The target was membrane-associated guanylate kinase, WW and PDZ domain-containing protein 3-like, from Euteleostomi.

Target sequence: PNTRDLDVFLRKQESGFGFRVLGGDGPDQSIYIGAIIPLGAAEKDGRLRAADELMCIDGIPVRGKSHKQVLDLMTTAARNGHVLLTVRRKIFCE

Starting nanobody, numbered sequentially along the chain: QVQLVESGGGLVQAGGSLRLSCAASGSISSAKLVGWYRQAPGKQRELVAAIFNGVITAYADSVKGRFTLSRDNAKNTVYLQMNSLKPEDTAVYYCNVRLDGFYWGQGTQVTVSS

Structure prediction before any mutation:
Amino acid sequence: PNTRDLDVFLRKQESGFGFRVLGGDGPDQSIYIGAIIPLGAAEKDGRLRAADELMCIDGIPVRGKSHKQVLDLMTTAARNGHVLLTVRRKIFCE
Amino acid sequence: QVQLVESGGGLVQAGGSLRLSCAASGSISSAKLVGWYRQAPGKQRELVAAIFNGVITAYADSVKGRFTLSRDNAKNTVYLQMNSLKPEDTAVYYCNVRLDGFYWGQGTQVTVSS
């Protein structure tokens, strides 16, 4: 299927960025957005979706990184108070 | 396509200063991210300083107050002024720009001796 890359800029709220990350531990090693936290920054922004593949955090590619390494990148972003996510989303064309 | 070329690296004593430049072959004024990263031997590449959406500048905690990111859109150039350098600042420094894709330079070595 065709895909499209999206840039999503989020500012940290008291509860963080408002999404969870899955993957990086399995045989496919893909990293995905697992959940959008209700009333969190990601939901209020409205662009991020569960199942989006995470491609970059603050310009740093996540391909080939473990789940721990990706969480470390998110920790750095949280210290900065904001994050630029680049995600890849499947598009279905007819 | 944009090419990025870093310059200004070198060897400097602790406490010294360096100014890094990143010259872009095309306009970077609309970039969603323009920034500097560094990678020390055996470490992962880390964000040092970046401008997000042209308006928000962030610095790594370890460089705050010592490093200043600036840019000259007319010259398509990004700068990193590095003051009060420490041995732990030793790394290869890379610039990165997000336009239609991510563009990286080749890197410039900064070595800070004690």

Every structure and binding outcome described here came from computation, and none was measured.

## Step 1: V34I

The first substitution evaluated was V34I, and the resulting nanobody was predicted to bind about as tightly as the starting template. Neither valine nor isoleucine at this CDR1 position made steady contact with the target. Elsewhere, binder Ala58 lost its packing against target Asn80, at no evident cost. Val34 was retained.

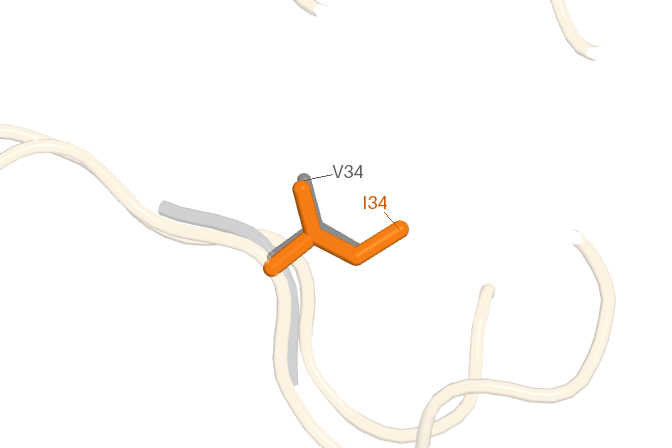
The V34I site, with no target residue near enough to draw; close-ups show the old side chain in gray, the new in orange and target residues in blue. Only one of the repeated predictions is pictured each time, with dashes for its possible hydrogen bonds; the text counts only contacts that most of the models share.

## Step 2: R98Y

When the binder was modified through R98Y, its predicted affinity fell sharply. In the template, Arg98 of CDR3 lay against Asp7, on a target strand, and formed a salt bridge with it. Tyrosine cannot supply that positive charge, a plausible reason for the loss, although the variant could not be placed reliably on the target.

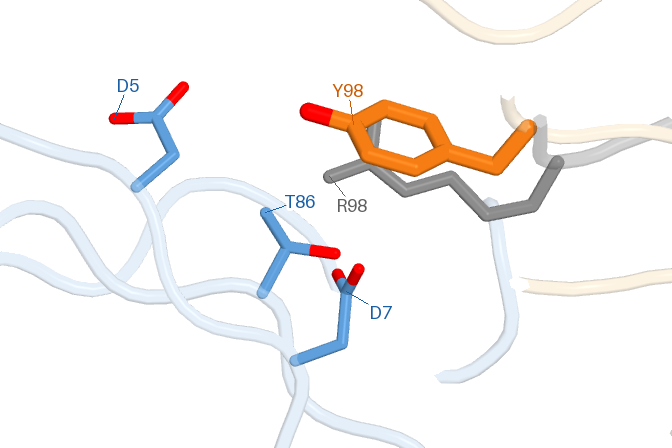
R98Y beside target Asp5, Asp7 and Thr86.

## Step 3: F52A

The F52A variant was assessed next, and its computed binding was far weaker than the template's. The CDR2 residue Phe52 had rested against target Phe9, Asp58, His82 and Leu84. The alanine variant had no trustworthy bound arrangement, but a methyl group would presumably leave most of this largely nonpolar patch uncovered.

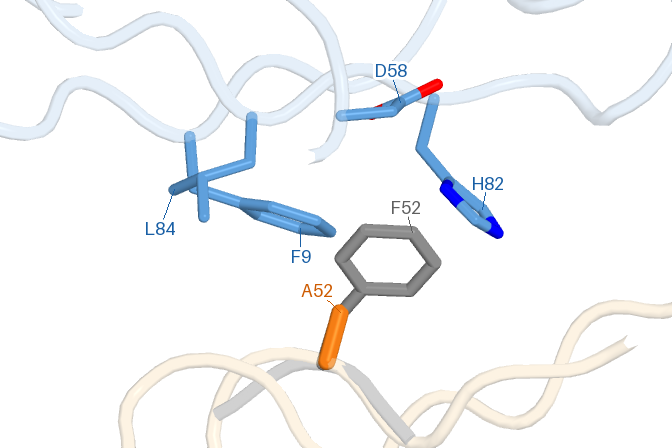
F52A, overlaid on the template's pose, with target Phe9, Asp58, His82 and Leu84.

## Step 4: N53S

Edited by N53S, the binder was expected to hold the target less strongly. Asn53, also in CDR2, only grazed target Phe9, and the shorter serine made no lasting contact. Even that marginal reach toward the aromatic ring may have been useful, so the template was kept.

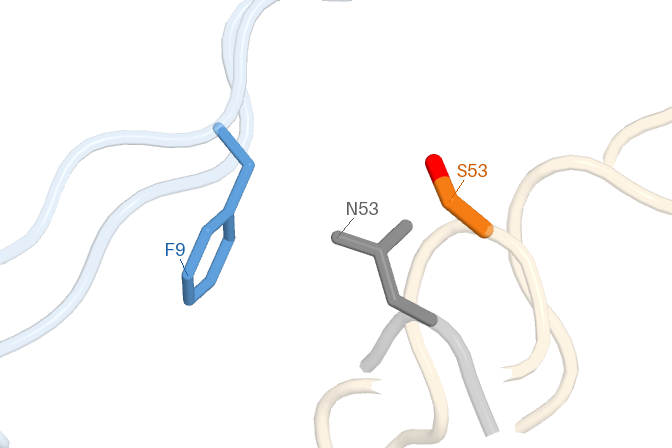
N53S next to target Phe9.

## Step 5: R98F

On prediction, R98F made binding much weaker. As with tyrosine, no dependable complex emerged. Phenylalanine offers neither charge nor hydrogen bonding to target Asp7, and the two results together suggested that aromatic bulk could not stand in for the salt bridge of binder Arg98.

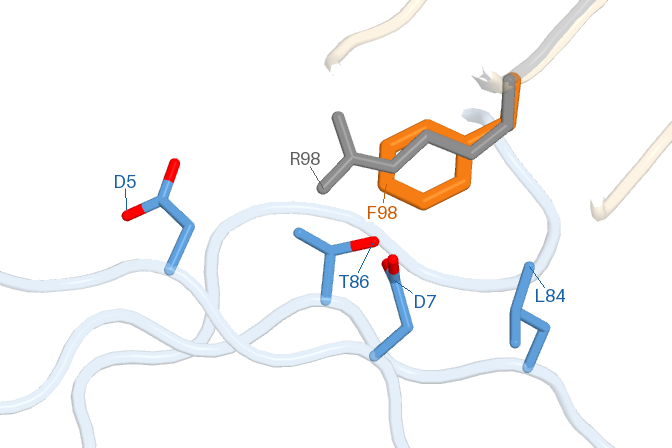
R98F, overlaid on the template's pose, with target Asp5, Asp7, Leu84 and Thr86.

## Step 6: K32R

Evaluation of K32R gave a tighter predicted binder than the template. At this CDR1 position, both lysine and arginine packed against target Asp7 and formed a salt bridge with it, so the contacts alone did not explain the gain. Arginine's flat guanidinium group may engage a carboxylate better than lysine's amine does. K32R was carried into the template.

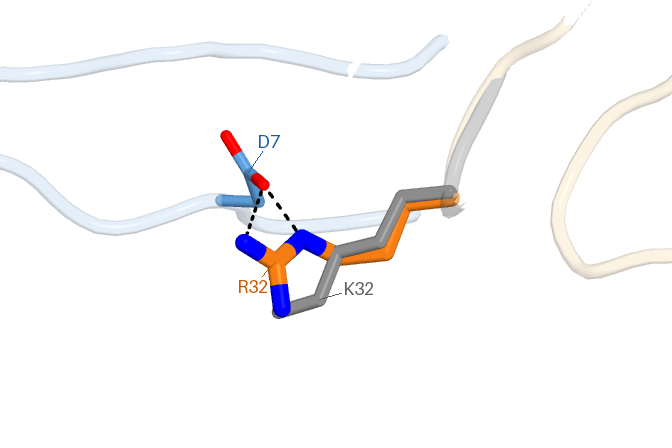
K32R beside target Asp7.

## Step 7: N53W

With N53W introduced, modelled affinity fell. Where the binder's asparagine had merely brushed target Phe9, tryptophan packed against both Phe9 and Leu84. The added contact did not account for the outcome, though the large, rigid indole may have been awkward to accommodate. Asn53 remained in the template.

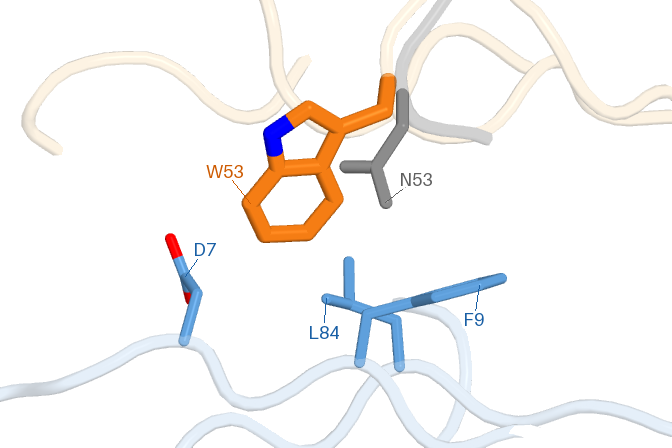
N53W with target Asp7, Phe9 and Leu84.

## Step 8: N96G

The N96G variant showed far weaker predicted binding than the template. Asn96 in CDR3 had hydrogen-bonded to the backbone of Gly59 in a target loop, whereas glycine made no stable contact. Binder Leu47 gained packing on target Asp58, and binder Ala58 lost contact with target Asn80. The missing hydrogen bond was a likely cause, perhaps compounded by glycine's flexibility.

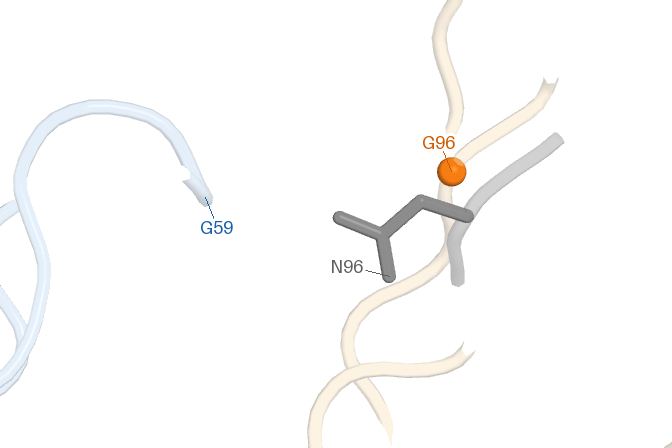
N96G beside target Gly59.

## Step 9: N53L

Once edited by N53L, the nanobody was predicted to bind more strongly. Leucine turned the glancing contact with target Phe9 into proper packing. Set beside serine and tryptophan, it suggested that this position suited a medium-sized hydrophobic side chain, long enough to reach the ring without excess bulk. N53L joined K32R in the template.

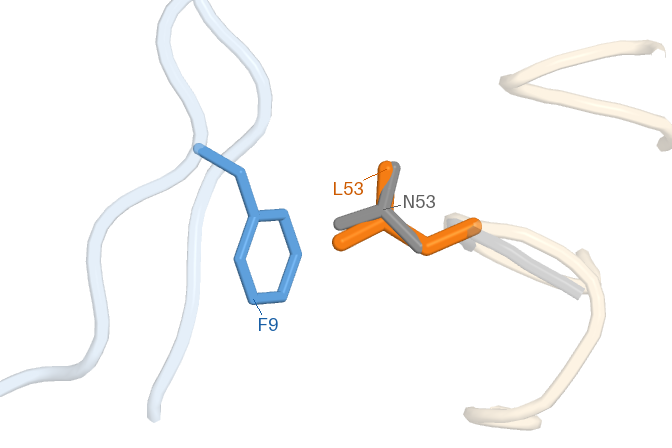
N53L against target Phe9.

## Step 10: F102H

According to the prediction, F102H weakened binding greatly. Phe102 of CDR3 had covered target Cys56, Gly59 and Thr86, which the smaller, more polar histidine only skimmed. The hydrogen bond from binder Asn96 to the target Gly59 backbone also disappeared. The larger ring therefore appeared both to provide packing and to support that nearby bond, and it was retained.

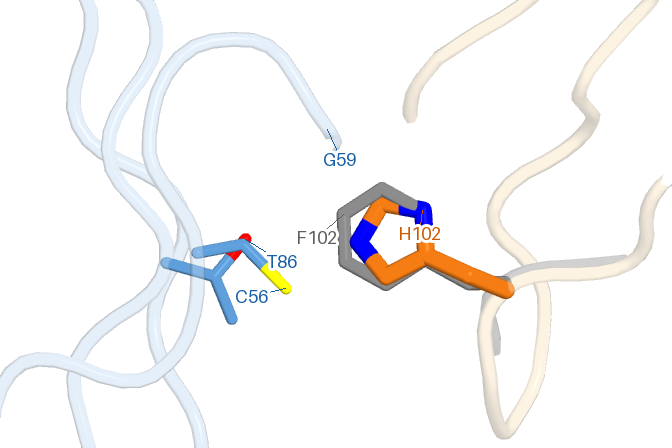
F102H with target Cys56, Gly59 and Thr86.

## Step 11: R98K

R98K, when evaluated, yielded a looser predicted binder than the template. Lysine kept the salt bridge to target Asp7 but lacked arginine's packing against it. In the binder's framework, Tyr37 gained packing on target Asp58, and Gln44 gained packing and a hydrogen bond to the backbone at target Gln69. However, binder Leu33, Phe52 and Leu53 lost contact with target Leu84, His82 and Phe9, respectively. The penalty was milder than with the aromatic residues, implying that charge supplied part of what Arg98 contributed.

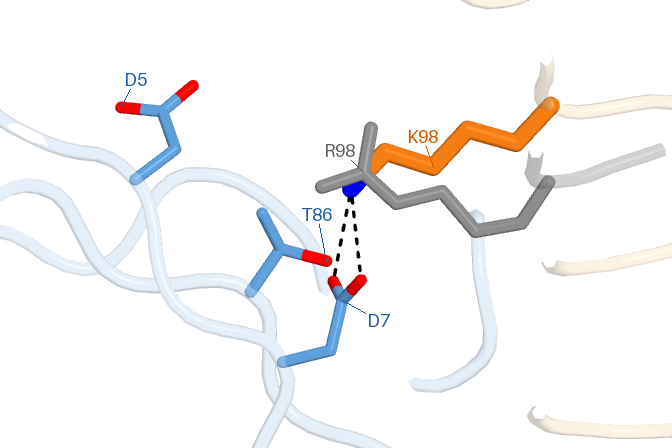
R98K beside target Asp5, Asp7 and Thr86.

## Step 12: F52N

Modification through F52N lowered the computed affinity steeply. Asparagine still packed on target Phe9 and formed a hydrogen bond to target Asp58, but gave up the ring's packing on Asp58, His82 and Leu84. The backbones of binder Thr57 and Tyr59 gained hydrogen bonds to target His82 and Asn80, respectively. These polar additions apparently could not replace the surface buried by Phe52, which stayed.

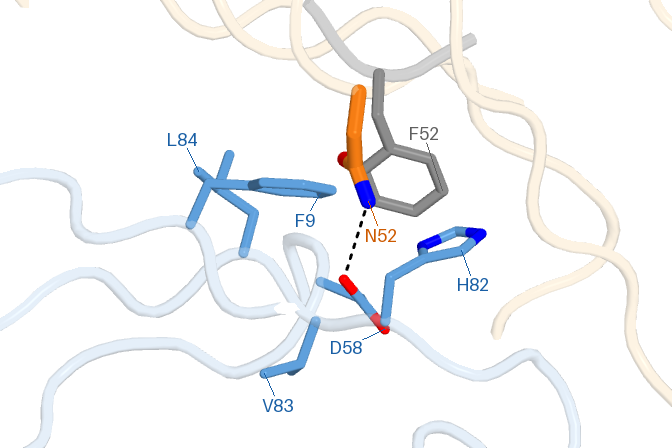
F52N among target Phe9, Asp58, His82, Val83 and Leu84.

## Step 13: R98N

Predicted binding of the R98N variant was much weaker than that of the template. The short, neutral asparagine lost the salt bridge to target Asp7 and found no other steady partner. Binder Leu53 moved from target Phe9 to Asp7 and Leu84, and binder Leu47 met target Asp58. As with lysine, binder Leu33 and Phe52 parted from target Leu84 and His82, suggesting that Arg98 also helped to position the neighbouring hydrophobic contacts.

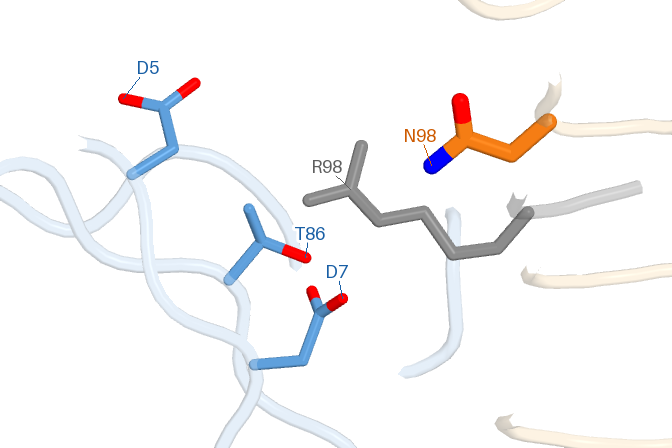
R98N beside target Asp5, Asp7 and Thr86.

## Step 14: F102Y

Carrying F102Y, the binder was expected to engage the target more strongly. Tyrosine preserved the packing on target Cys56, Gly59 and Thr86 and added a hydrogen bond to Thr86. Unlike histidine, it offered a polar group while keeping the six-membered ring, which probably explained the gain. The salt bridge between binder Asp61 and target Arg79 was lost, yet the balance was favourable, and F102Y entered the template.

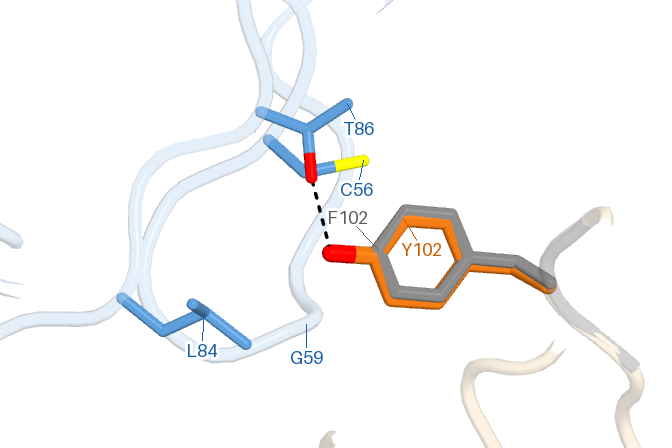
F102Y with target Cys56, Gly59, Leu84 and Thr86.

## Step 15: Y59H

In the model, Y59H made binding weaker. The binder's Tyr59, in CDR2, had only a faint contact with target Asn80, and histidine had similarly faint ones with Asn80 and His82. Such marginal contacts did not explain the decline. The template was unchanged.

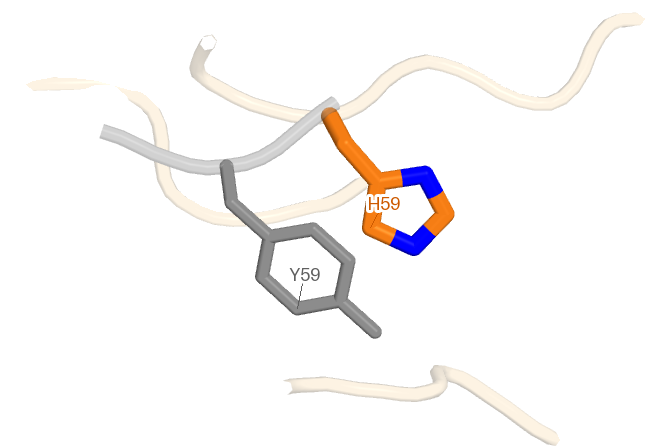
The Y59H site, with no target residue near enough to draw.

## Step 16: I56F

Evaluation of I56F gave a binder predicted to be about as tight as the template. Ile56 of CDR2 packed on target Phe9 and His82, and phenylalanine kept these contacts while also reaching target Arg11. Binder Arg32 no longer lay close to the like-charged target Arg47. Neither change brought a clear benefit, so Ile56 was kept.

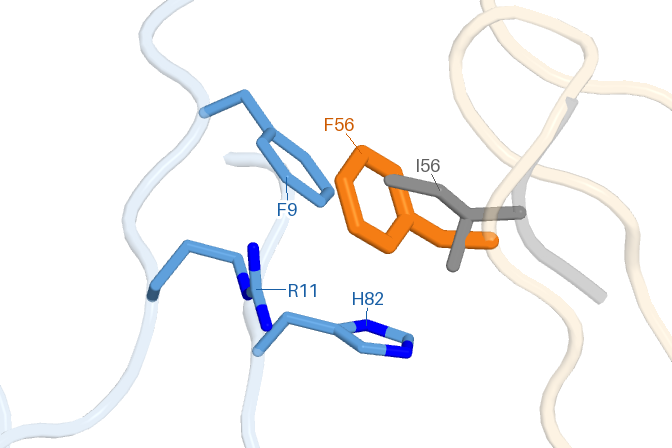
I56F with target Phe9, Arg11 and His82.

## Step 17: F52S

With the binder modified through F52S, predicted affinity dropped markedly, and no credible bound pose was obtained. Serine is too small and polar to reproduce the packing of binder Phe52 on target Phe9, Asp58, His82 and Leu84. As with alanine and asparagine, loss of the large hydrophobic ring was the likely cause.

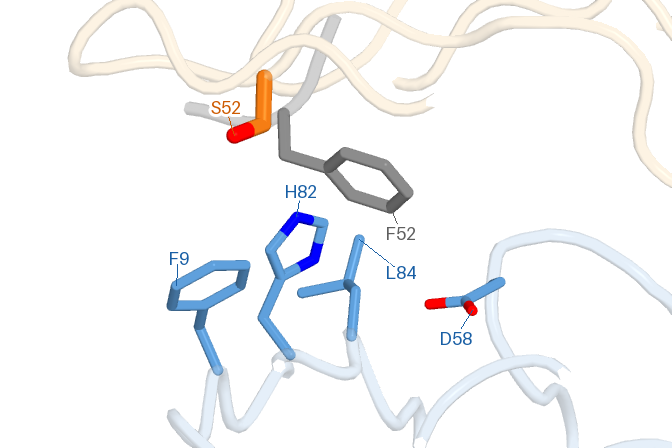
F52S, overlaid on the template's pose, with target Phe9, Asp58, His82 and Leu84.

## The final design

The best design combined K32R, N53L and F102Y. It had a confidently modelled interface and was predicted to bind far more strongly than the starting nanobody.

Final sequence: QVQLVESGGGLVQAGGSLRLSCAASGSISSARLVGWYRQAPGKQRELVAAIFLGVITAYADSVKGRFTLSRDNAKNTVYLQMNSLKPEDTAVYYCNVRLDGYYWGQGTQVTVSS

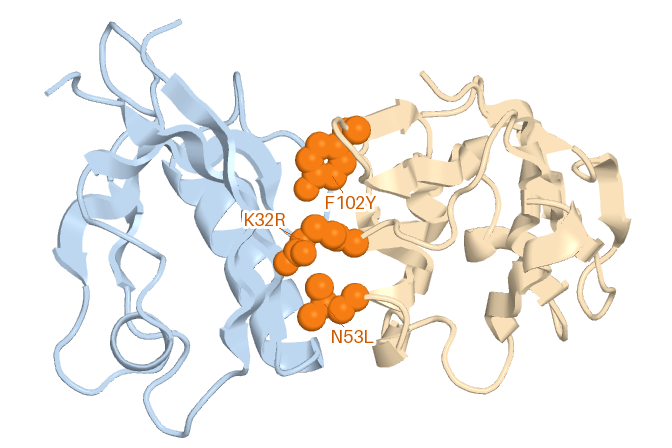
The final complex, with the target in pale blue, the binder in pale orange and side chains differing from the start as orange spheres.

The predictions favoured a binder that covered the target's strand surface around Phe9, His82 and Leu84 with hydrophobic side chains. Phe52 was central, best flanked by a medium-sized residue such as leucine at binder position 53, while position 56 accepted either isoleucine or phenylalanine. Target Asp7 was best met by arginine at both binder positions 32 and 98. Around target Gly59, the models preferred binder Asn96 bonding to the backbone and Tyr102 combining ring packing with a hydrogen bond to target Thr86. Binder Leu33, Tyr37, Gln44 and Ala58 also contacted the target but were never varied.

The changes to avoid, on these predictions, were small or polar residues at binder position 52, neutral residues or even lysine at 98, glycine at 96, histidine at 59 or 102, and serine or tryptophan at 53. Extra contacts alone did not ensure better predicted binding, and every favoured substitution preserved an existing interaction while refining the side chain that made it.